# Mutating a nanobody against a bacterial YtoQ family protein

The target was a bacterial protein of the YtoQ family, and the binder was a nanobody, a single antibody domain with three binding loops, CDR1 to CDR3.

Target sequence: MSDEKRVRDDLIIYAAGEIHSDWRDQLRGHLEELGIDIHVVGPQEVHDRSDSVGEDILGEQPAPVYRDLMGARVNTLRTRVLMQRADVCVAYFGPKYKQWNTALDAGAAIASGVPLILVRSEENVHALKELDALASLTVETLEQAAQAVAYIFE

Starting nanobody: QWQLVESGGGLVQAGGSLRLSCTASGFTFRYFTMAWYRQTAGNEREWVAFISGRGRIKYAKSVKGRFTISRDNAKNTVYLQMNSLKPEDTAVYYCATKKLDRRTGRGVLYWGQGTPVTVSS

Structure prediction before any mutation:
Amino acid sequence: MSDEKRVRDDLIIYAAGEIHSDWRDQLRGHLEELGIDIHVVGPQEVHDRSDSVGEDILGEQPAPVYRDLMGARVNTLRTRVLMQRADVCVAYFGPKYKQWNTALDAGAAIASGVPLILVRSEENVHALKELDALASLTVETLEQAAQAVAYIFE
Amino acid sequence: QWQLVESGGGLVQAGGSLRLSCTASGFTFRYFTMAWYRQTAGNEREWVAFISGRGRIKYAKSVKGRFTISRDNAKNTVYLQMNSLKPEDTAVYYCATKKLDRRTGRGVLYWGQGTPVTVSS
């Protein structure tokens, strides 16, 4: 009973990236293949819930810009809380989606002293050069990110 | 440098119980999934149970309800409590975890030396 409610000393990854693909499940699968049981957290992946959460908590807003602002404030609160508990941030910049929020989260990890593993495709090399310079490690694949995480705990 | 050392095997009558232990070193035990496998003569090793670093547990059908896996992270030890033993449980029991194979980049099973269990009728 009480053990379920205590914060365990579990290893936590904050998985920053787009919420439209299964890349976090791919990362979990690679970690599982390496025998590592790590808690992977990240942004709200249910798009409608992410969009509506401000109004769900604070009530209906008079215009879309205020709905967006309220949602953004709750979502950034979530990210701040989860990032402060993370042992490592894995920021995934895949080939398909523009990732301004991912870059924001990666920057927040660096500023908060959370080690950053940057995962980027070839098309993002130039665009991400400053994050690359600040990251603890830059890799090209989710498999490589999982290997780096697993090595930490060998 | 990784080491898994099984103990607790032996001879027991059907219906009896044994508790196997496996002490690990060379890696950060509490984060790794630990498993038990068993092997009868002339056969491949058969998965029996696993317990993840966070305590997620799964059993093979043939042992569910009779065997209990547990771990003590302070002692770097995983246990297999085997109750209601049957002659078909006779095997060498192996402790296992996954280790990165640097050649392929994948996790491969890393084994202890095994502890023999014989269940007589």
């Amino acid at each position: 009973m009480s053990d379920e409610k205590r914060v365990r000393d579990d290893l936590i990854i904050y998985a920053a990236g787009e919420i439209h693909s299964d890349w976090r499940d791919q990362l979990r699968g690679h970690l599982e293949e390496l025998g590592i049981d790590i808690h992977v957290v990240g942004p709200q992946e249910v798009h409608d819930r992410s969009d509506s959460v401000g109004e769900d908590i604070l009530g209906e807003q008079p215009a879309p810009v205020y709905r967006d602002l309220m949602g953004a404030r709750v979502n950034t609160l979530r990210t701040r809380v989860l990032m402060q508990r993370a042992d490592v941030c894995v920021a995934y910049f895949g080939p398909k989606y523009k990732q301004w929020n991912t870059a924001l989260d990666a920057g927040a990890a660096i500023a908060s002293g959370v080690p950053l593993i940057l995962v980027r495709s070839e098309e993002n090399v130039h665009a991400l050069k400053e994050l690359d310079a600040l990251a603890s490690l830059t890799v090209e694949t989710l498999e490589q990110a999982a290997q780096a995480v697993a090595y930490i705990f060998e | 440098q990784w080491q898994l050392v099984e103990s607790g095997g032996g001879l027991v009558q059907a219906g009896g119980s044994l508790r196997l232990s496996c002490t690990a070193s060379g890696f950060t035990f509490r984060y790794f999934t630990m498993a038990w496998y068993r092997q009868t003569a002339g056969n491949e090793r058969e998965w029996v149970a696993f317990i993840s670093g966070r305590g997620r547990i799964k059993y093979a059908k043939s042992v569910k309800g009779r065997f209990t896996i547990s771990r003590d992270n302070a002692k770097n030890t995983v246990y297999l409590q085997m109750n209601s033993l049957k002659p078909e449980d006779t095997a060498v029991y192996y402790c296992a975890t996954k280790k990165l194979d640097r050649r392929t980049g994948r996790g491969v099973l890393y084994w202890g030396q095994g502890t023999p269990v014989t269940v007589s009728s």

The site centred on the target's loop from G35 to I38, between a helix carrying E32, E33 and L34 and a strand carrying H39. The target's D9, D10 and L11 also contributed, as did Q147, A150, Y151, F153 and E154 at its C-terminal end. This surface mixed acidic side chains, hydrophobic patches and accessible backbone.

In the starting nanobody, CDR1 hydrogen-bonded to the central loop's backbone, CDR2 paired arginines with the target's E32 and D37, and CDR3 reached its L34 and Q147. Residues are numbered sequentially along each chain, without an antibody numbering scheme.

All structures here were computer models, and their binding effects were predicted rather than measured.

## R54->H

After R54->H, the binder was predicted to hold the target more loosely than the running best, at this point the starting design. In CDR2, R54 had formed a salt bridge with the target's D37, hydrogen-bonded to its H39 and rested against its D10.

Histidine is shorter and usually uncharged, so it probably suited this acidic patch less well. It could not be placed reliably in the model, however. Arginine stayed.

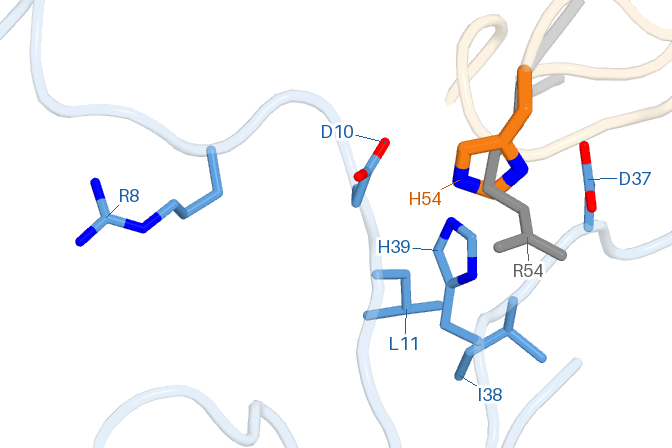
R54->H, with the old side chain in gray, the new one in orange and target residues, including D10, D37 and H39, in blue. Only one of the repeated predictions is pictured each time, with dashes for its possible hydrogen bonds; only those that persist from model to model count as bonds in the text.

## K98->H

The K98->H design was a predicted regression from the running best. The CDR3 lysine had lain against the target's G35, while the histidine's position was uncertain. A flexible, positive side chain may be a better match beside the target's acidic E32 and E33, and lysine was retained.

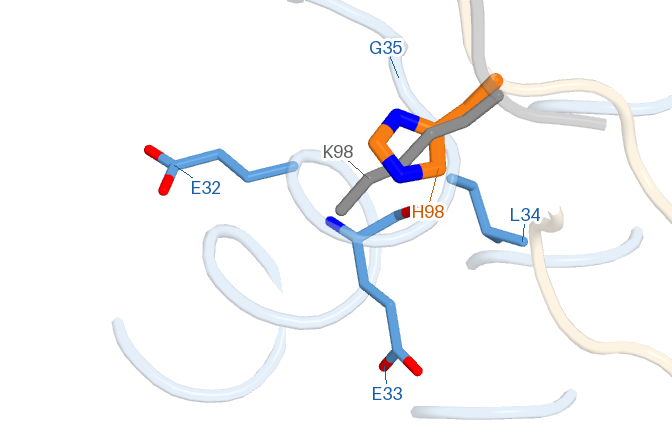
K98->H beside the target's E32, E33, L34 and G35.

## T33->H

T33->H in the binder strengthened predicted binding. This CDR1 threonine had made a backbone-to-backbone hydrogen bond with the target's G35. Histidine kept it, added a hydrogen bond to the target's E32 and settled against G35 and D37.

Nearby, the binder's F32 gained contact with the target's G35, although T28 lost its backbone-to-backbone bond with the target's F153 and S52 no longer pressed against D37. The larger polar ring plausibly engaged surface that threonine could not reach. This design became the running best.

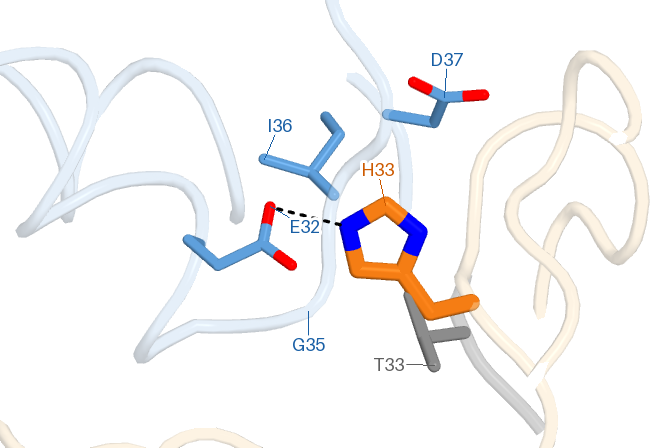
T33->H with the target's E32, G35, I36 and D37.

## Y31->F

When it came to Y31->F, computed binding got worse. Both rings at this CDR1 position touched the target's L11 and F153, and both residues bonded through their backbones to its D37.

Elsewhere, the binder's F32 and L100 lost contact with the target's G35 and L34, respectively. The contacts did not show why removing a hydroxyl should have that effect. Tyrosine stayed.

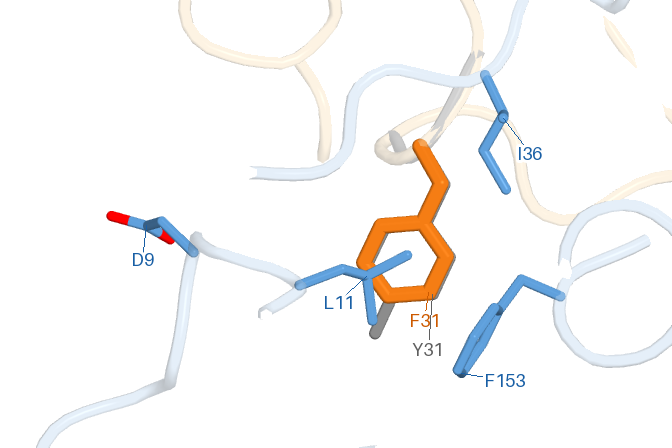
Y31->F among the target's D9, L11, I36 and F153.

## T28->V

With T28->V, the binder was predicted to grip the target worse. In CDR1, T28 had hydrogen-bonded to the backbone of the target's F153 and E154. Valine leaned on F153 and bonded to it through its own backbone, while the binder's F32 lost contact with the target's G35 and E154.

Valine is similar in size but has a methyl in place of the hydroxyl, which suggests that the polar group mattered. The mutation was dropped.

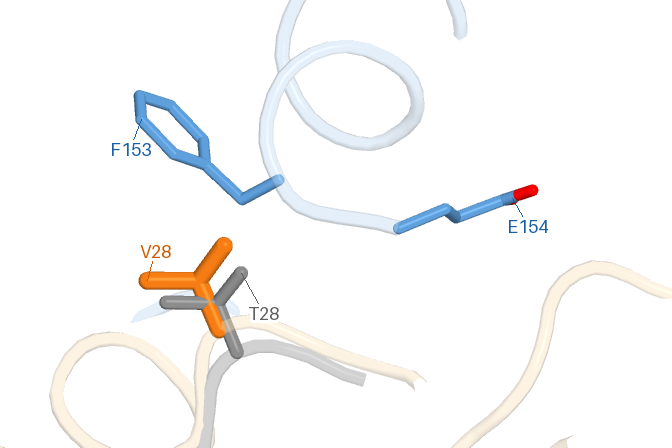
T28->V next to the target's F153 and E154.

## H33->S

After H33->S, the modelled hold was looser than that of the running best. Serine preserved the backbone bond to the target's G35 but gave up the bond to E32 and the ring's contacts with G35 and D37. The binder's S52 regained its fit against the target's D37, and its F32 lost touch with G35.

Like threonine, serine was probably too short for this CDR1 position, so histidine remained.

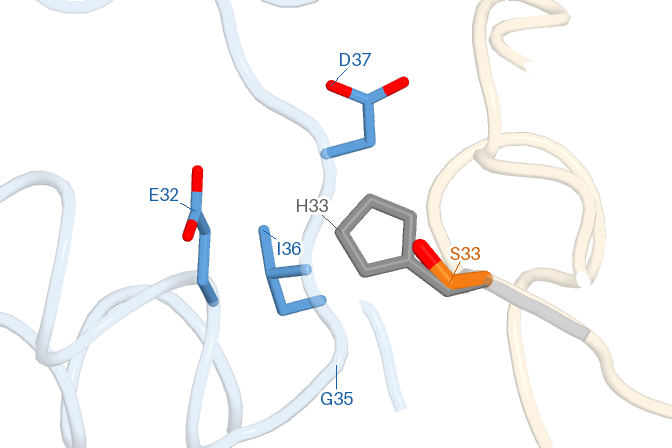
H33->S facing the target's E32, G35, I36 and D37.

## F32->R

The F32->R design was a predicted improvement on the running best. The CDR1 phenylalanine had nestled among the target's G35, I36, F153 and E154. Arginine traded those contacts for a hydrogen bond to the backbone of the target's L34.

Carbonyls at the end of a helix often lack partners, and a positive hydrogen-bond donor may have suited this acidic neighbourhood better than a hydrophobic ring. R32 was carried forward alongside H33.

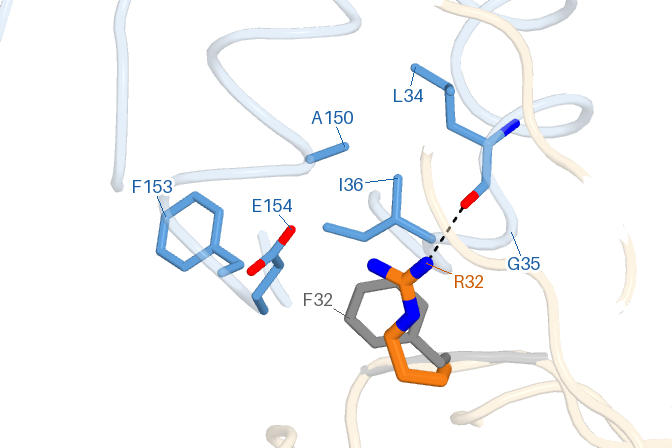
F32->R amid the target's L34, G35, I36, A150, F153 and E154.

## S52->K

S52->K in the binder weakened predicted binding. The CDR2 serine's hydrogen bond to the target's D37 gave way to a salt bridge with its E32, and the binder's R30 picked up contact with the target's V7.

A new salt bridge need not be a net gain. The binder's H33 already engaged the target's E32, so another partner may not have repaid the loss at D37. Serine was kept.

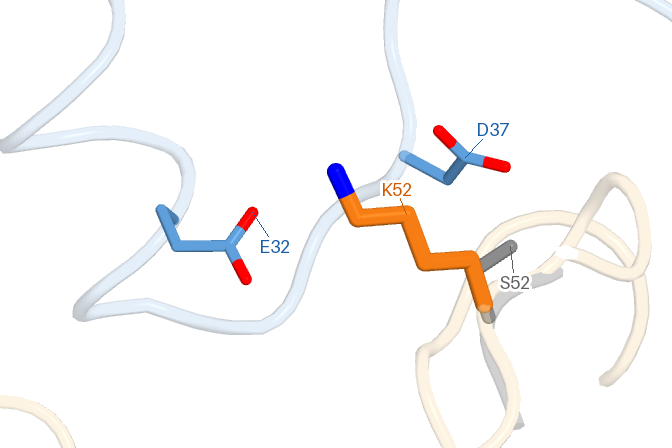
S52->K with the target's E32 and D37.

## H33->R

As for H33->R, computed binding got far worse. In the running best, this CDR1 histidine hydrogen-bonded to the target's E32 and fitted against E32, G35, I36 and D37.

The model gave no dependable placement for arginine. Its charge looked suitable, but its long side chain may not have fitted where the compact ring did. The mutation was discarded.

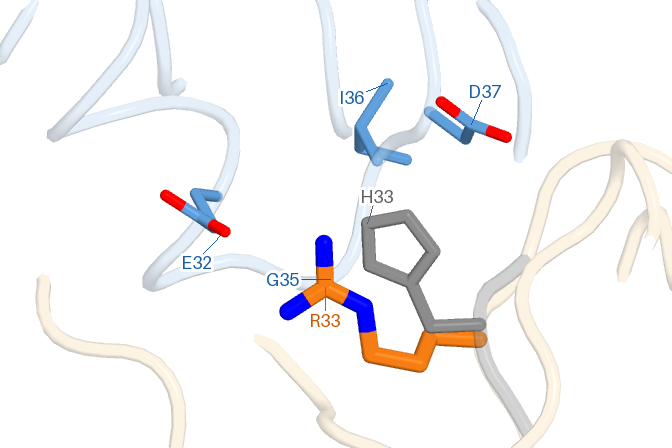
H33->R alongside the target's E32, G35, I36 and D37.

## H33->Y

With H33->Y, the binder's predicted grip was worse. Tyrosine touched the same target residues as histidine and kept the backbone bond to G35, but lacked the hydrogen bond to E32.

Threonine and serine had also lacked that bond. A ring alone therefore seemed insufficient, and histidine, which combined a close fit with a well-placed polar atom, stayed.

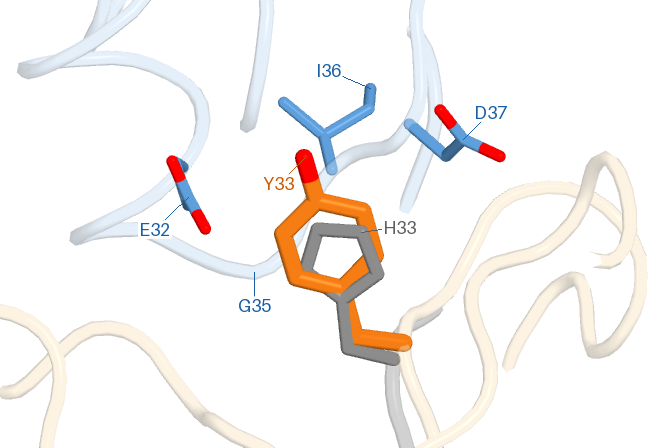
H33->Y near the target's E32, G35, I36 and D37.

## G107->N

After G107->N, the binder was expected to hold on far more loosely than the running best. This CDR3 glycine had only grazed the target's E33 and L34. Asparagine rested against L34, but the binder's G105 lost its backbone hydrogen bond to the target's Q147.

Glycine permits backbone shapes that most residues resist, so the replacement may have distorted the loop. G107 was retained.

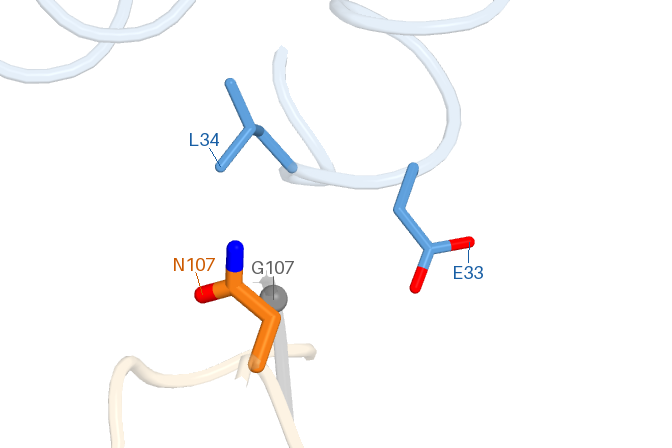
G107->N beside the target's E33 and L34.

## G53->N

The G53->N design was a computed step back from the running best. The CDR2 glycine had hydrogen-bonded through its backbone to the target's D37, whereas asparagine lay against D37 and bonded to that residue's backbone.

The surrounding network shifted too. The binder's R56 gained a salt bridge to D37 and its R54 a bond to D37's backbone, but the binder's Y31 and R54 lost the bonds their own backbones had made there. The added side chain seemed to displace a better arrangement, and glycine stayed.

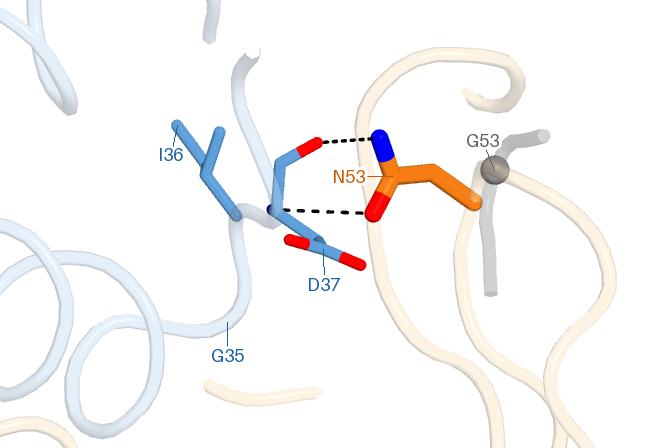
G53->N with the target's G35, I36 and D37.

## G105->T

G105->T in the binder weakened modelled binding. Both residues at this CDR3 position made a backbone hydrogen bond to the target's Q147, so the contacts did not explain the result. Branched threonine may have strained the loop. It was not carried forward.

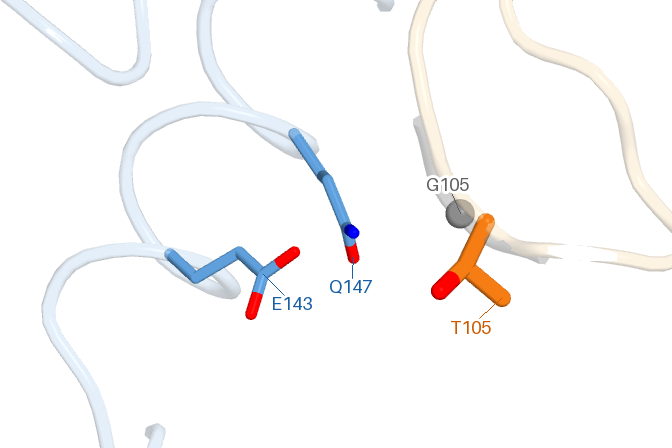
G105->T near the target's E143 and Q147.

## R32->K

When it came to R32->K, predicted binding got worse. Lysine kept the positive charge in CDR1 and the bond to the backbone of the target's L34, and even added contact with G35.

Nothing in those contacts accounted for the decline, though arginine's broad, flat tip may offer better bonding geometry. Arginine remained.

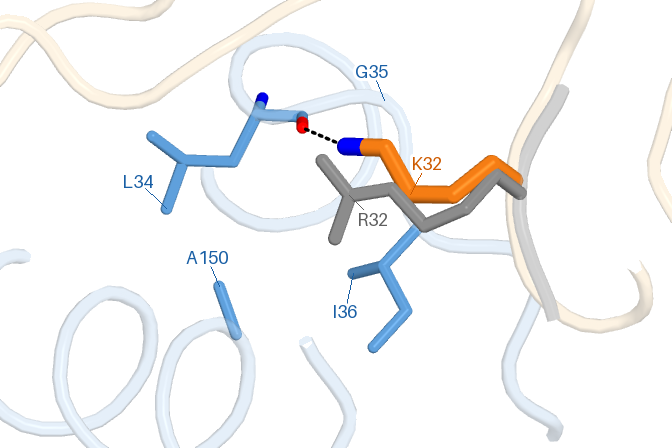
R32->K among the target's L34, G35, I36 and A150.

## R102->L

With R102->L, the binder was predicted to grip the target better. Neither residue at this CDR3 position touched the target consistently. Elsewhere, the binder's L100 gained contact with the target's Q147, while its R30 lost a salt bridge with the target's D9.

The benefit was probably indirect, perhaps a change in how CDR3 settled. This design became the running best.

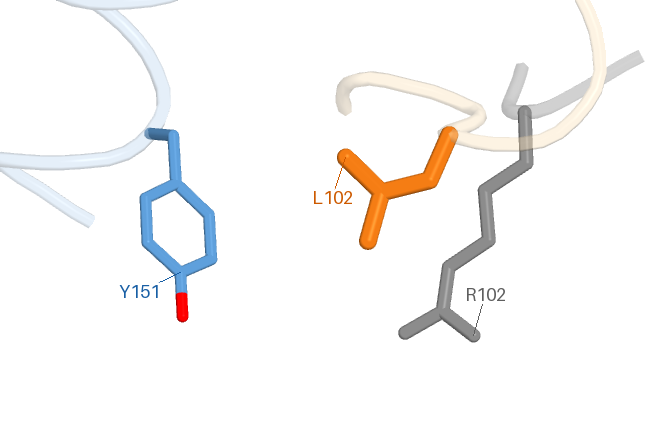
R102->L with the target's Y151.

## T33->H + F32->R + R102->L

The best design overall carried T33->H + F32->R + R102->L. Its predicted binding was far better than that of the starting nanobody, although confidence in the modelled interface was only moderate.

Final nanobody: QWQLVESGGGLVQAGGSLRLSCTASGFTFRYRHMAWYRQTAGNEREWVAFISGRGRIKYAKSVKGRFTISRDNAKNTVYLQMNSLKPEDTAVYYCATKKLDLRTGRGVLYWGQGTPVTVSS

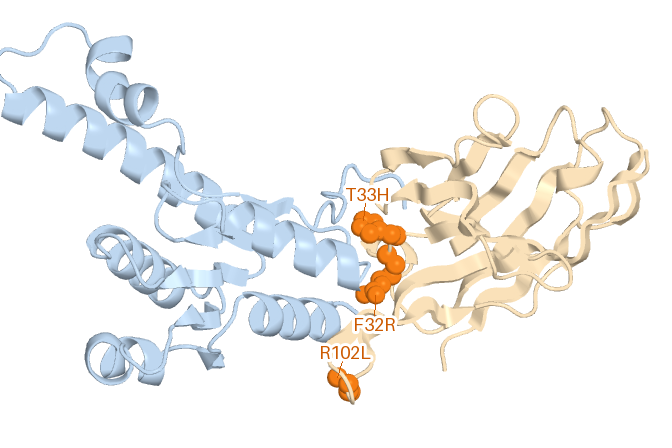
The whole final complex, with the target in pale blue, the binder in pale orange and the mutated side chains as orange spheres.

## What this target wants from a binder

The predictions favored a binder that followed the target's backbone from E33 to D37 while meeting its acidic side chains. In CDR1, that meant arginine at 32 for the backbone of the target's L34, and histidine at 33 to fit the loop and reach E32. Tyrosine at 31 covered the target's L11 and F153, and threonine at 28 offered a hydroxyl to its C-terminal backbone.

In CDR2, the models preferred a long, positive arginine at 54 and small residues at 52 and 53, all engaging the target's D37. In CDR3, they favored lysine at 98, leucine over arginine at 102 and glycine at 105 and 107, with the binder's L100 resting on the target's Q147 and Y151.

The predictions argued most strongly against arginine at binder position 33 and asparagine at 107. They also disfavored conservative swaps at 28, 31 and 32, and extra contacts that came at the cost of existing hydrogen bonds to the target's D37 or Q147.